# Substitutions in a nanobody against a CopG domain protein

The target is a ribbon-helix-helix CopG domain-containing protein.

Target sequence: MKMQSIMSIRLSPEDIKMINEIATREKIDKSTAVRELVEMGKVYFAISKYKEGKISIGKAAEIADLPLSEIMDLFADLGIRSNLTMEDYLAGAKVAEEILK

Starting nanobody, numbered sequentially along the chain: QVQLVESGGGLVQTGGSLRLSCAASGRIPINLIIGWFRQAPGKEREFVSSIFVSFGPTFYANSVKGRFTISRDNAKNTVYLQMNSLKAEDTAVYYCAAFNLLRRDTSSPPRQKYWGQGTQVTVSS

Here is the predicted structure of the unmutated complex.
Amino acid sequence: MKMQSIMSIRLSPEDIKMINEIATREKIDKSTAVRELVEMGKVYFAISKYKEGKISIGKAAEIADLPLSEIMDLFADLGIRSNLTMEDYLAGAKVAEEILK
Amino acid sequence: QVQLVESGGGLVQTGGSLRLSCAASGRIPINLIIGWFRQAPGKEREFVSSIFVSFGPTFYANSVKGRFTISRDNAKNTVYLQMNSLKAEDTAVYYCAAFNLLRRDTSSPPRQKYWGQGTQVTVSS
């Protein structure tokens, strides 16, 4: 069970306007709208770092707070390569071969 | 549940342009992603482009980068695919699909994907 904490944040008028519009459109309260925005932000951050090559697919799943299978399906639906290409695989095999010499 | 209606397909000459529309209706969550996929006869359906509807990050297959542009009009709940510099290889049935990010834990339901009916794009020499 997750424990919730309270945080106070000062936001710009533009941010407040966006949060209110989302809450109205989704028929949810403002706190829920903010939480959904944070969850989307975690997913977007994970995508960005993965595409930069800075994190593994497993780390991306952790950051996004998604099961590994869900992040892989999402990446496929976004056209993001979720694994090594044949060239990457062959390059890895070549490096391993050099190490074994 | 999201419903999708595609339009804008047709016949066009090589080098020409078309704009596809994907109109979404029903409950439209903040985390909605709309994507375009295409399927040529005898080939697997392939990814073309997608957009996070609320915030606008966009994604493109390498084969269409620089020629296709995905955009949104949130007032109309519509996503557009502007297709320029069309080639014979772009001939396919184009589908839009909607999917969302699910809240994550082991009890969350699997992601659902909703498809439109498809619109034919034919590029002739």

Every structure and every change in binding described here comes from prediction, and none from measurement.

## The loops near E26 and E36

The first step is R103T, in the binder's CDR3, and it has essentially no predicted effect on binding. R103 forms salt bridges with the target's E36 and E39, whereas the short, neutral threonine keeps no lasting contact. These charge pairs appear dispensable, perhaps because water competes well for them. The starting design remains the template, meaning the best design so far and the one on which each new substitution is made.

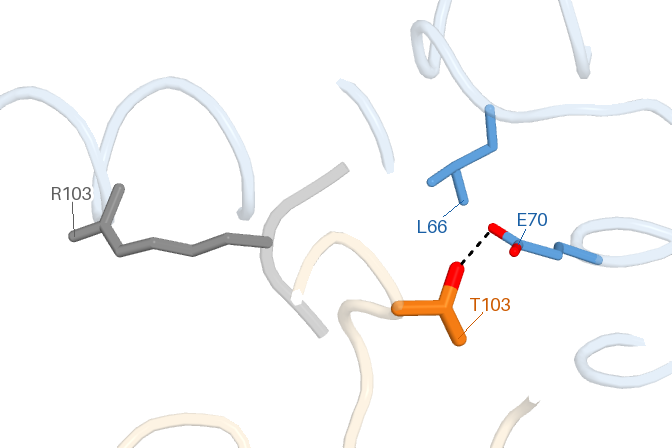
R103T near target L66 and E70, with the old binder overlaid on the new pose and the old side chain gray, the new one orange and target residues blue. Dashes in these pictures mark polar contacts in a single prediction; some don't hold up in repeat predictions, and the text doesn't count them.

With I30T, in CDR1, affinity probably stays level with the template's. Like isoleucine, threonine rests against the target's I22, E26 and M40 and makes a backbone hydrogen bond to E26. It adds hydrogen bonds to E26 and E36. Elsewhere, binder R111 and K113 gain salt bridges to target D73, while binder F47 and F55 lose touch with D77 and L37, respectively. The gains and losses may cancel, and I30 stays.

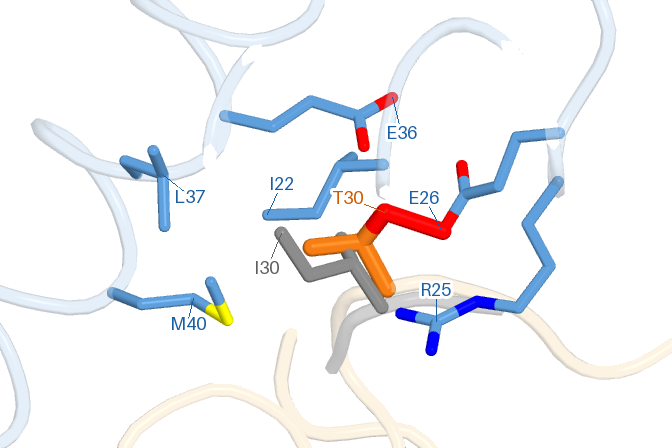
I30T among target residues I22, R25, E26, E36, L37 and M40.

Next door, what P29T does to predicted binding is strengthen it. Proline only grazes the target's E26, while threonine settles against it. Removing the proline ring also frees the backbone, which may help CDR1 fit this helix. T29 becomes part of the template.

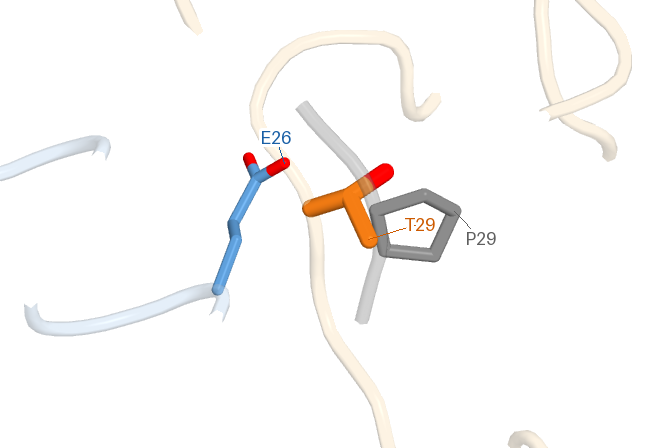
P29T beside the target's E26.

## The surface around D73, D77 and L78

The CDR2 substitution S50T is thought to leave the binder about as able to bind the target. Serine brushes the target's L78, and threonine, one methyl group larger, brushes D77 as well. Such glancing contacts probably bury too little surface to matter, so the template keeps S50.

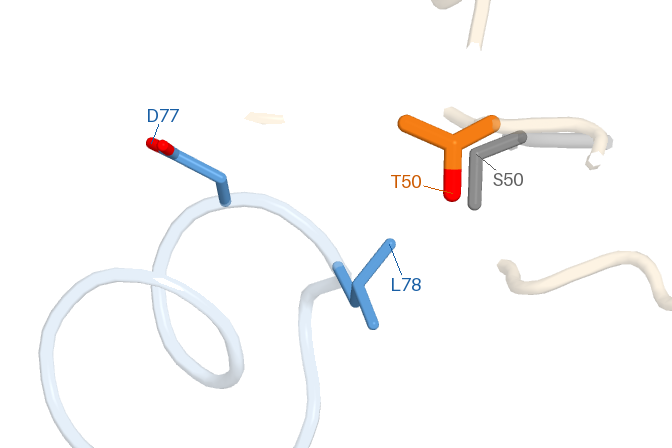
S50T near the target's D77 and L78.

For binding to the target, F99V in CDR3 is predicted to be unfavorable. Both side chains lie against the target's D77, and binder R111 even gains packing and a salt bridge with D73. The contacts alone do not explain the decline. One possibility is that the aromatic ring fills space or supports the loop in a way that valine cannot. F99 is retained.

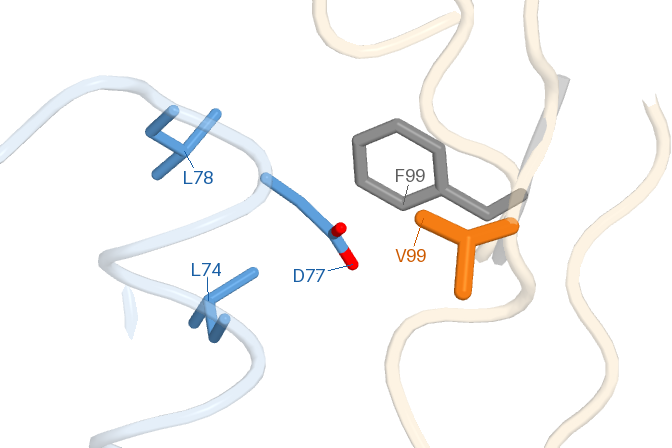
F99V with target residues L74, D77 and L78.

The affinity of the P110R variant, altered farther along CDR3, probably rises above the template's. Proline has no persistent contact with the target, and arginine makes only a light one with D73. The neighboring binder residue R111, however, gains a salt bridge to D73. The benefit may therefore be indirect, with the loop better placed once the proline is gone. R110 joins T29 in the template.

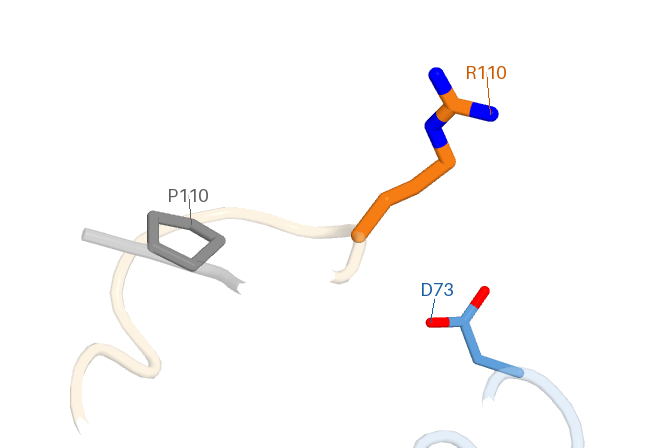
P110R near the target's D73, with the old binder overlaid on the new pose.

S108G, in the same loop, is expected to leave binding much as it is. Neither serine nor glycine holds a contact with the target, and any flexibility that glycine adds seems to make little difference. The template keeps S108.

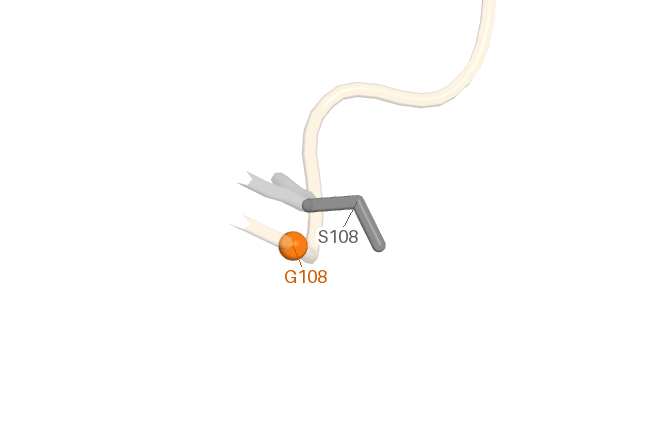
S108G, with no target residue close enough to be drawn.

## CDR3 against the target's helices

The L101G variant is thought to remain about as capable of binding as the template. Leucine sits in a hydrophobic patch formed by the target's M40, V43 and L74, whereas glycine just skims V43, L66 and L74. Elsewhere, binder I30 gains contact with target E36, binder F55 meets Y44, and binder R111 hydrogen-bonds to the backbone of E70. These adjustments may make up for the missing side chain. L101 stays.

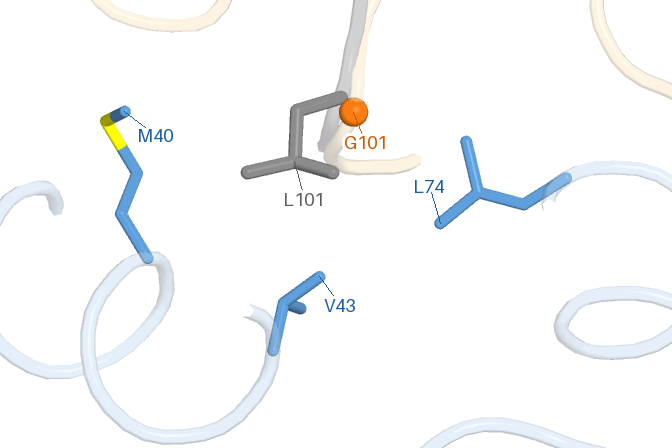
L101G facing the target's M40, V43 and L74.

R110L has no appreciable effect on predicted binding. Leucine touches the target's D73 as lightly as arginine does. Since an uncharged residue serves about equally well, the earlier gain at this position more likely comes from losing proline than from adding positive charge. The template retains R110.

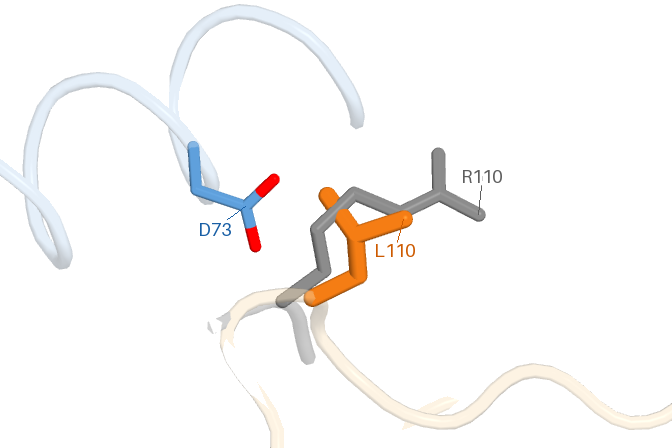
R110L near the target's D73.

With L101E, affinity probably sinks far below the template's. Glutamate keeps none of leucine's contacts with the target's M40, V43 and L74. Its neighbors in the binder let go too: F99 loses target L78, L102 loses M40, and R104 loses its salt bridge to E36. Because glycine is tolerated here, lost leucine packing is unlikely to be the whole cause. More plausibly, a carboxylate is costly to bury in a nonpolar patch bordered by acidic residues, and it disturbs the loop. The substitution is discarded.

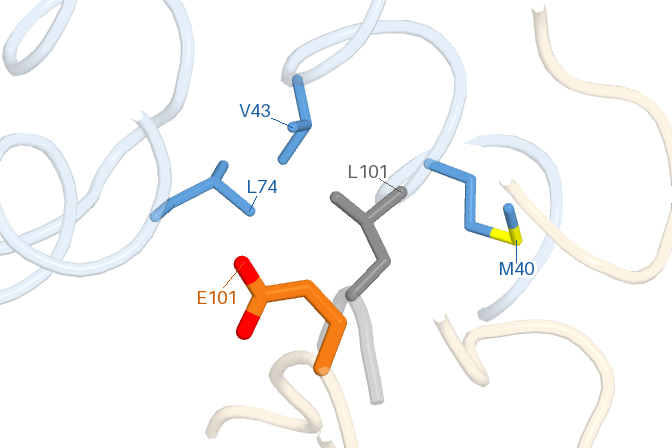
L101E with target residues M40, V43 and L74.

What L102Y does to binding, as modelled, is weaken it. Leucine lies across the target's E36, E39 and M40. Tyrosine keeps those contacts and adds hydrogen bonds to E36, including its backbone, but binder R111 loses its salt bridge to target D73. The larger, more polar side chain may shift CDR3 at a cost that the new bonds do not repay. L102 remains.

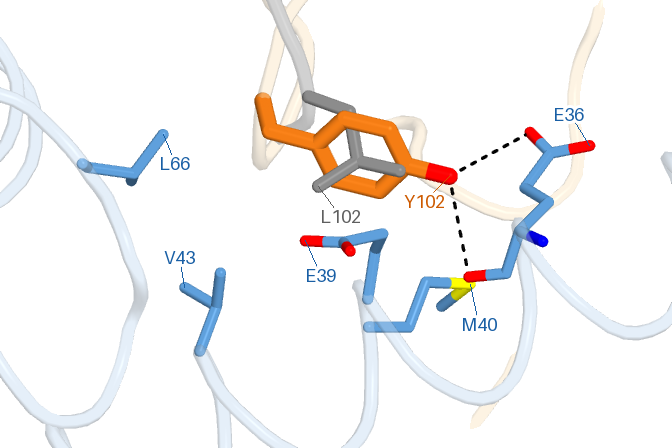
L102Y among the target's E36, E39, M40, V43 and L66.

L101I is thought to leave the binder's hold on the target about the same. Isoleucine still meets the target's M40 and V43 but no longer sits against L74. Meanwhile binder I30, L102 and R103 pick up contacts with target E36, L66 and E70, respectively. Taken with the glycine and glutamate variants, this suggests that position 101 is forgiving about shape and sensitive to negative charge. Leucine stays in the template.

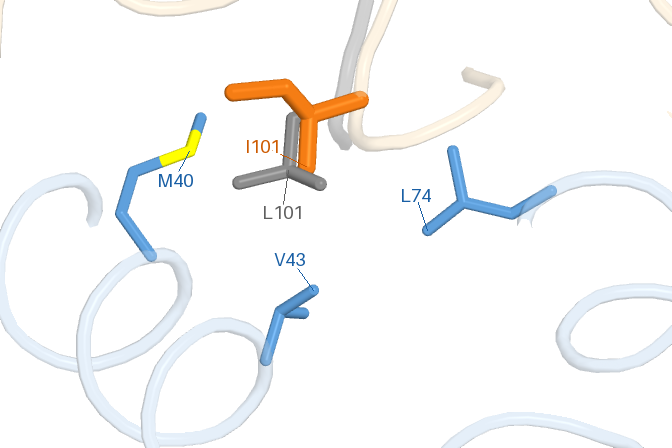
L101I facing the target's M40, V43 and L74.

For R104K, the prediction is little or no effect on binding. In the current template, it is R104 that forms salt bridges with the target's E36 and E39. Lysine preserves the positive charge and the link to E36, though it gives up E39. The broader reach of arginine's guanidinium group seems unnecessary, but with nothing gained, R104 is kept.

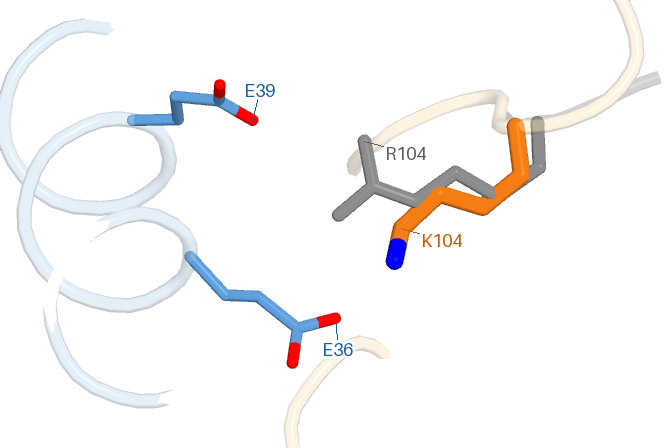
R104K beside the target's E36 and E39.

The T106L variant's affinity probably matches the template's. Threonine makes only a passing contact with the target's E70, and leucine makes no regular contact at all, although binder R111 gains a salt bridge to E70. A larger hydrophobic side chain presumably offers little when it has no surface to cover. T106 is left in place.

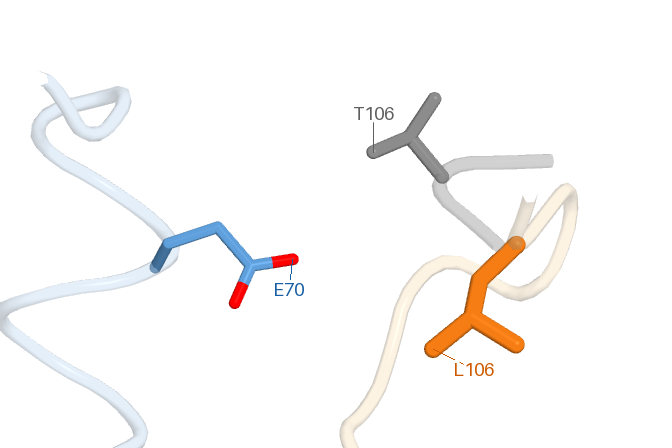
T106L near the target's E70.

## The loops around M40

In CDR1, N31I is predicted to weaken binding greatly. Asparagine lightly touches the target's E36 and M40, while isoleucine grazes only M40, and binder T29 loses its contact with target E26. These small changes do not account for so large a drop. Asparagine may support a loop shape that the branched, nonpolar isoleucine cannot adopt. The template keeps N31.

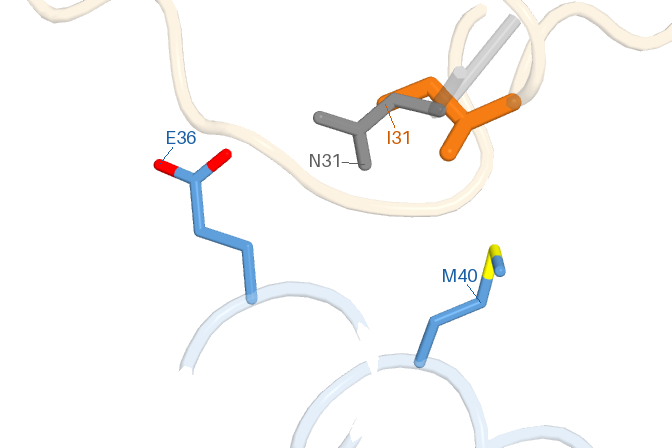
N31I with the target's E36 and M40.

Back in CDR3, L102N is thought to leave the binder less able to bind the target. Asparagine trades leucine's packing against the target's E36, E39 and M40 for a hydrogen bond to E39. Both tyrosine and asparagine thus add hydrogen bonding here, and both fare worse. The site seems to prefer a medium-sized nonpolar side chain that covers methionine and the carbon stems of the glutamates. L102 is again retained.

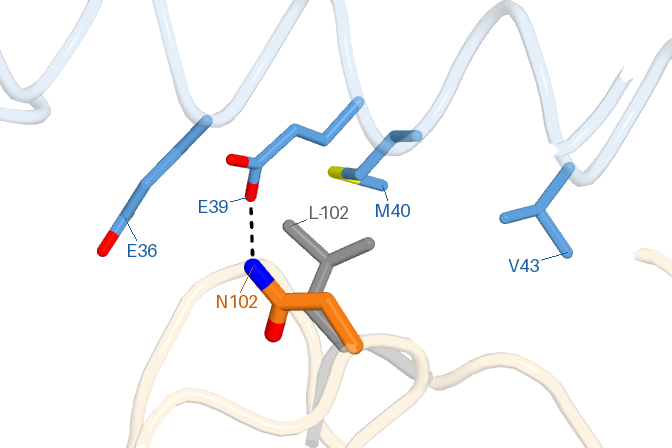
L102N among target residues E36, E39, M40 and V43.

T29F, in CDR1, is computed to be unfavorable for binding. Phenylalanine lies against the target's E26 just as threonine does, so the contacts offer no clear reason. Since threonine outperforms both proline and phenylalanine, a small polar residue may be the better match for this charged stretch of helix. T29 stays.

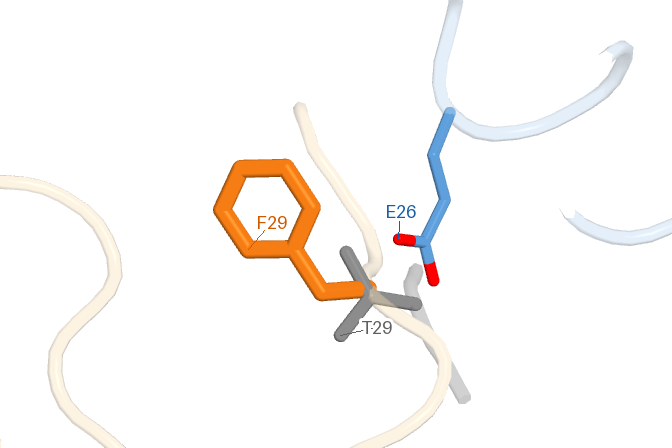
T29F beside the target's E26.

With F52D, in CDR2, affinity probably climbs above the template's. Phenylalanine rests on the target's L78, whereas aspartate lies against Y44 and hydrogen-bonds to it. Other contacts shift as well. Binder T29 gains a backbone hydrogen bond to target R25 and binder L101 reaches Y44, while binder I33 and F59 lose L78 and K51, respectively. A carboxylate is a good partner for a tyrosine hydroxyl, and the smaller side chain may also let the binder settle differently against the target. D52 enters the template.

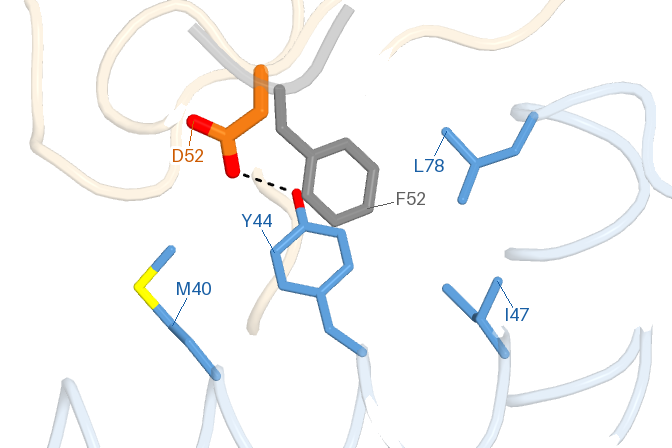
F52D with the target's M40, Y44, I47 and L78.

## What this target wants from a binder

The best design carries P29T, F52D and P110R. It is predicted to bind far better than the starting nanobody, although confidence in its modelled interface is only moderate.

Final sequence: QVQLVESGGGLVQTGGSLRLSCAASGRITINLIIGWFRQAPGKEREFVSSIDVSFGPTFYANSVKGRFTISRDNAKNTVYLQMNSLKAEDTAVYYCAAFNLLRRDTSSPRRQKYWGQGTQVTVSS

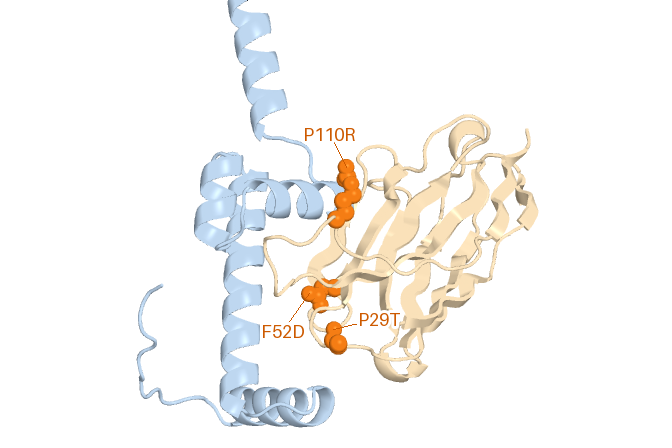
The whole final complex, with the target pale blue, the binder pale orange and the side chains that differ from the start shown as orange spheres.

The predictions favor nonpolar cover for the middle of the site. Binder F55, L101 and L102 gather around the target's M40, while binder F47, F59 and F99 meet L78. Of these, only positions 99, 101 and 102 are varied here. Position 99 prefers phenylalanine to valine, and 102 prefers leucine to tyrosine or asparagine. Position 101 accepts leucine, isoleucine or even glycine, but glutamate there is heavily penalized.

At the target's Y44, the models favor a small hydrogen-bond acceptor, D52, over an aromatic ring. Along the helix bearing R25 and E26, they favor threonine at binder position 29 and asparagine at 31, with either isoleucine or threonine at 30. Phenylalanine at 29 and especially isoleucine at 31 are best avoided.

The target's acidic E70, D73 and D77 pair with binder R103, R110 and K113, respectively, in the final model. Even so, the individual charges tested seem to matter little in the templates where they are changed: 103 tolerates threonine, and arginine and leucine both do well in place of proline at 110. Across this surface, the predictions favor keeping the hydrophobic center covered and free of negative charge, and they do not reliably reward an extra hydrogen bond or salt bridge.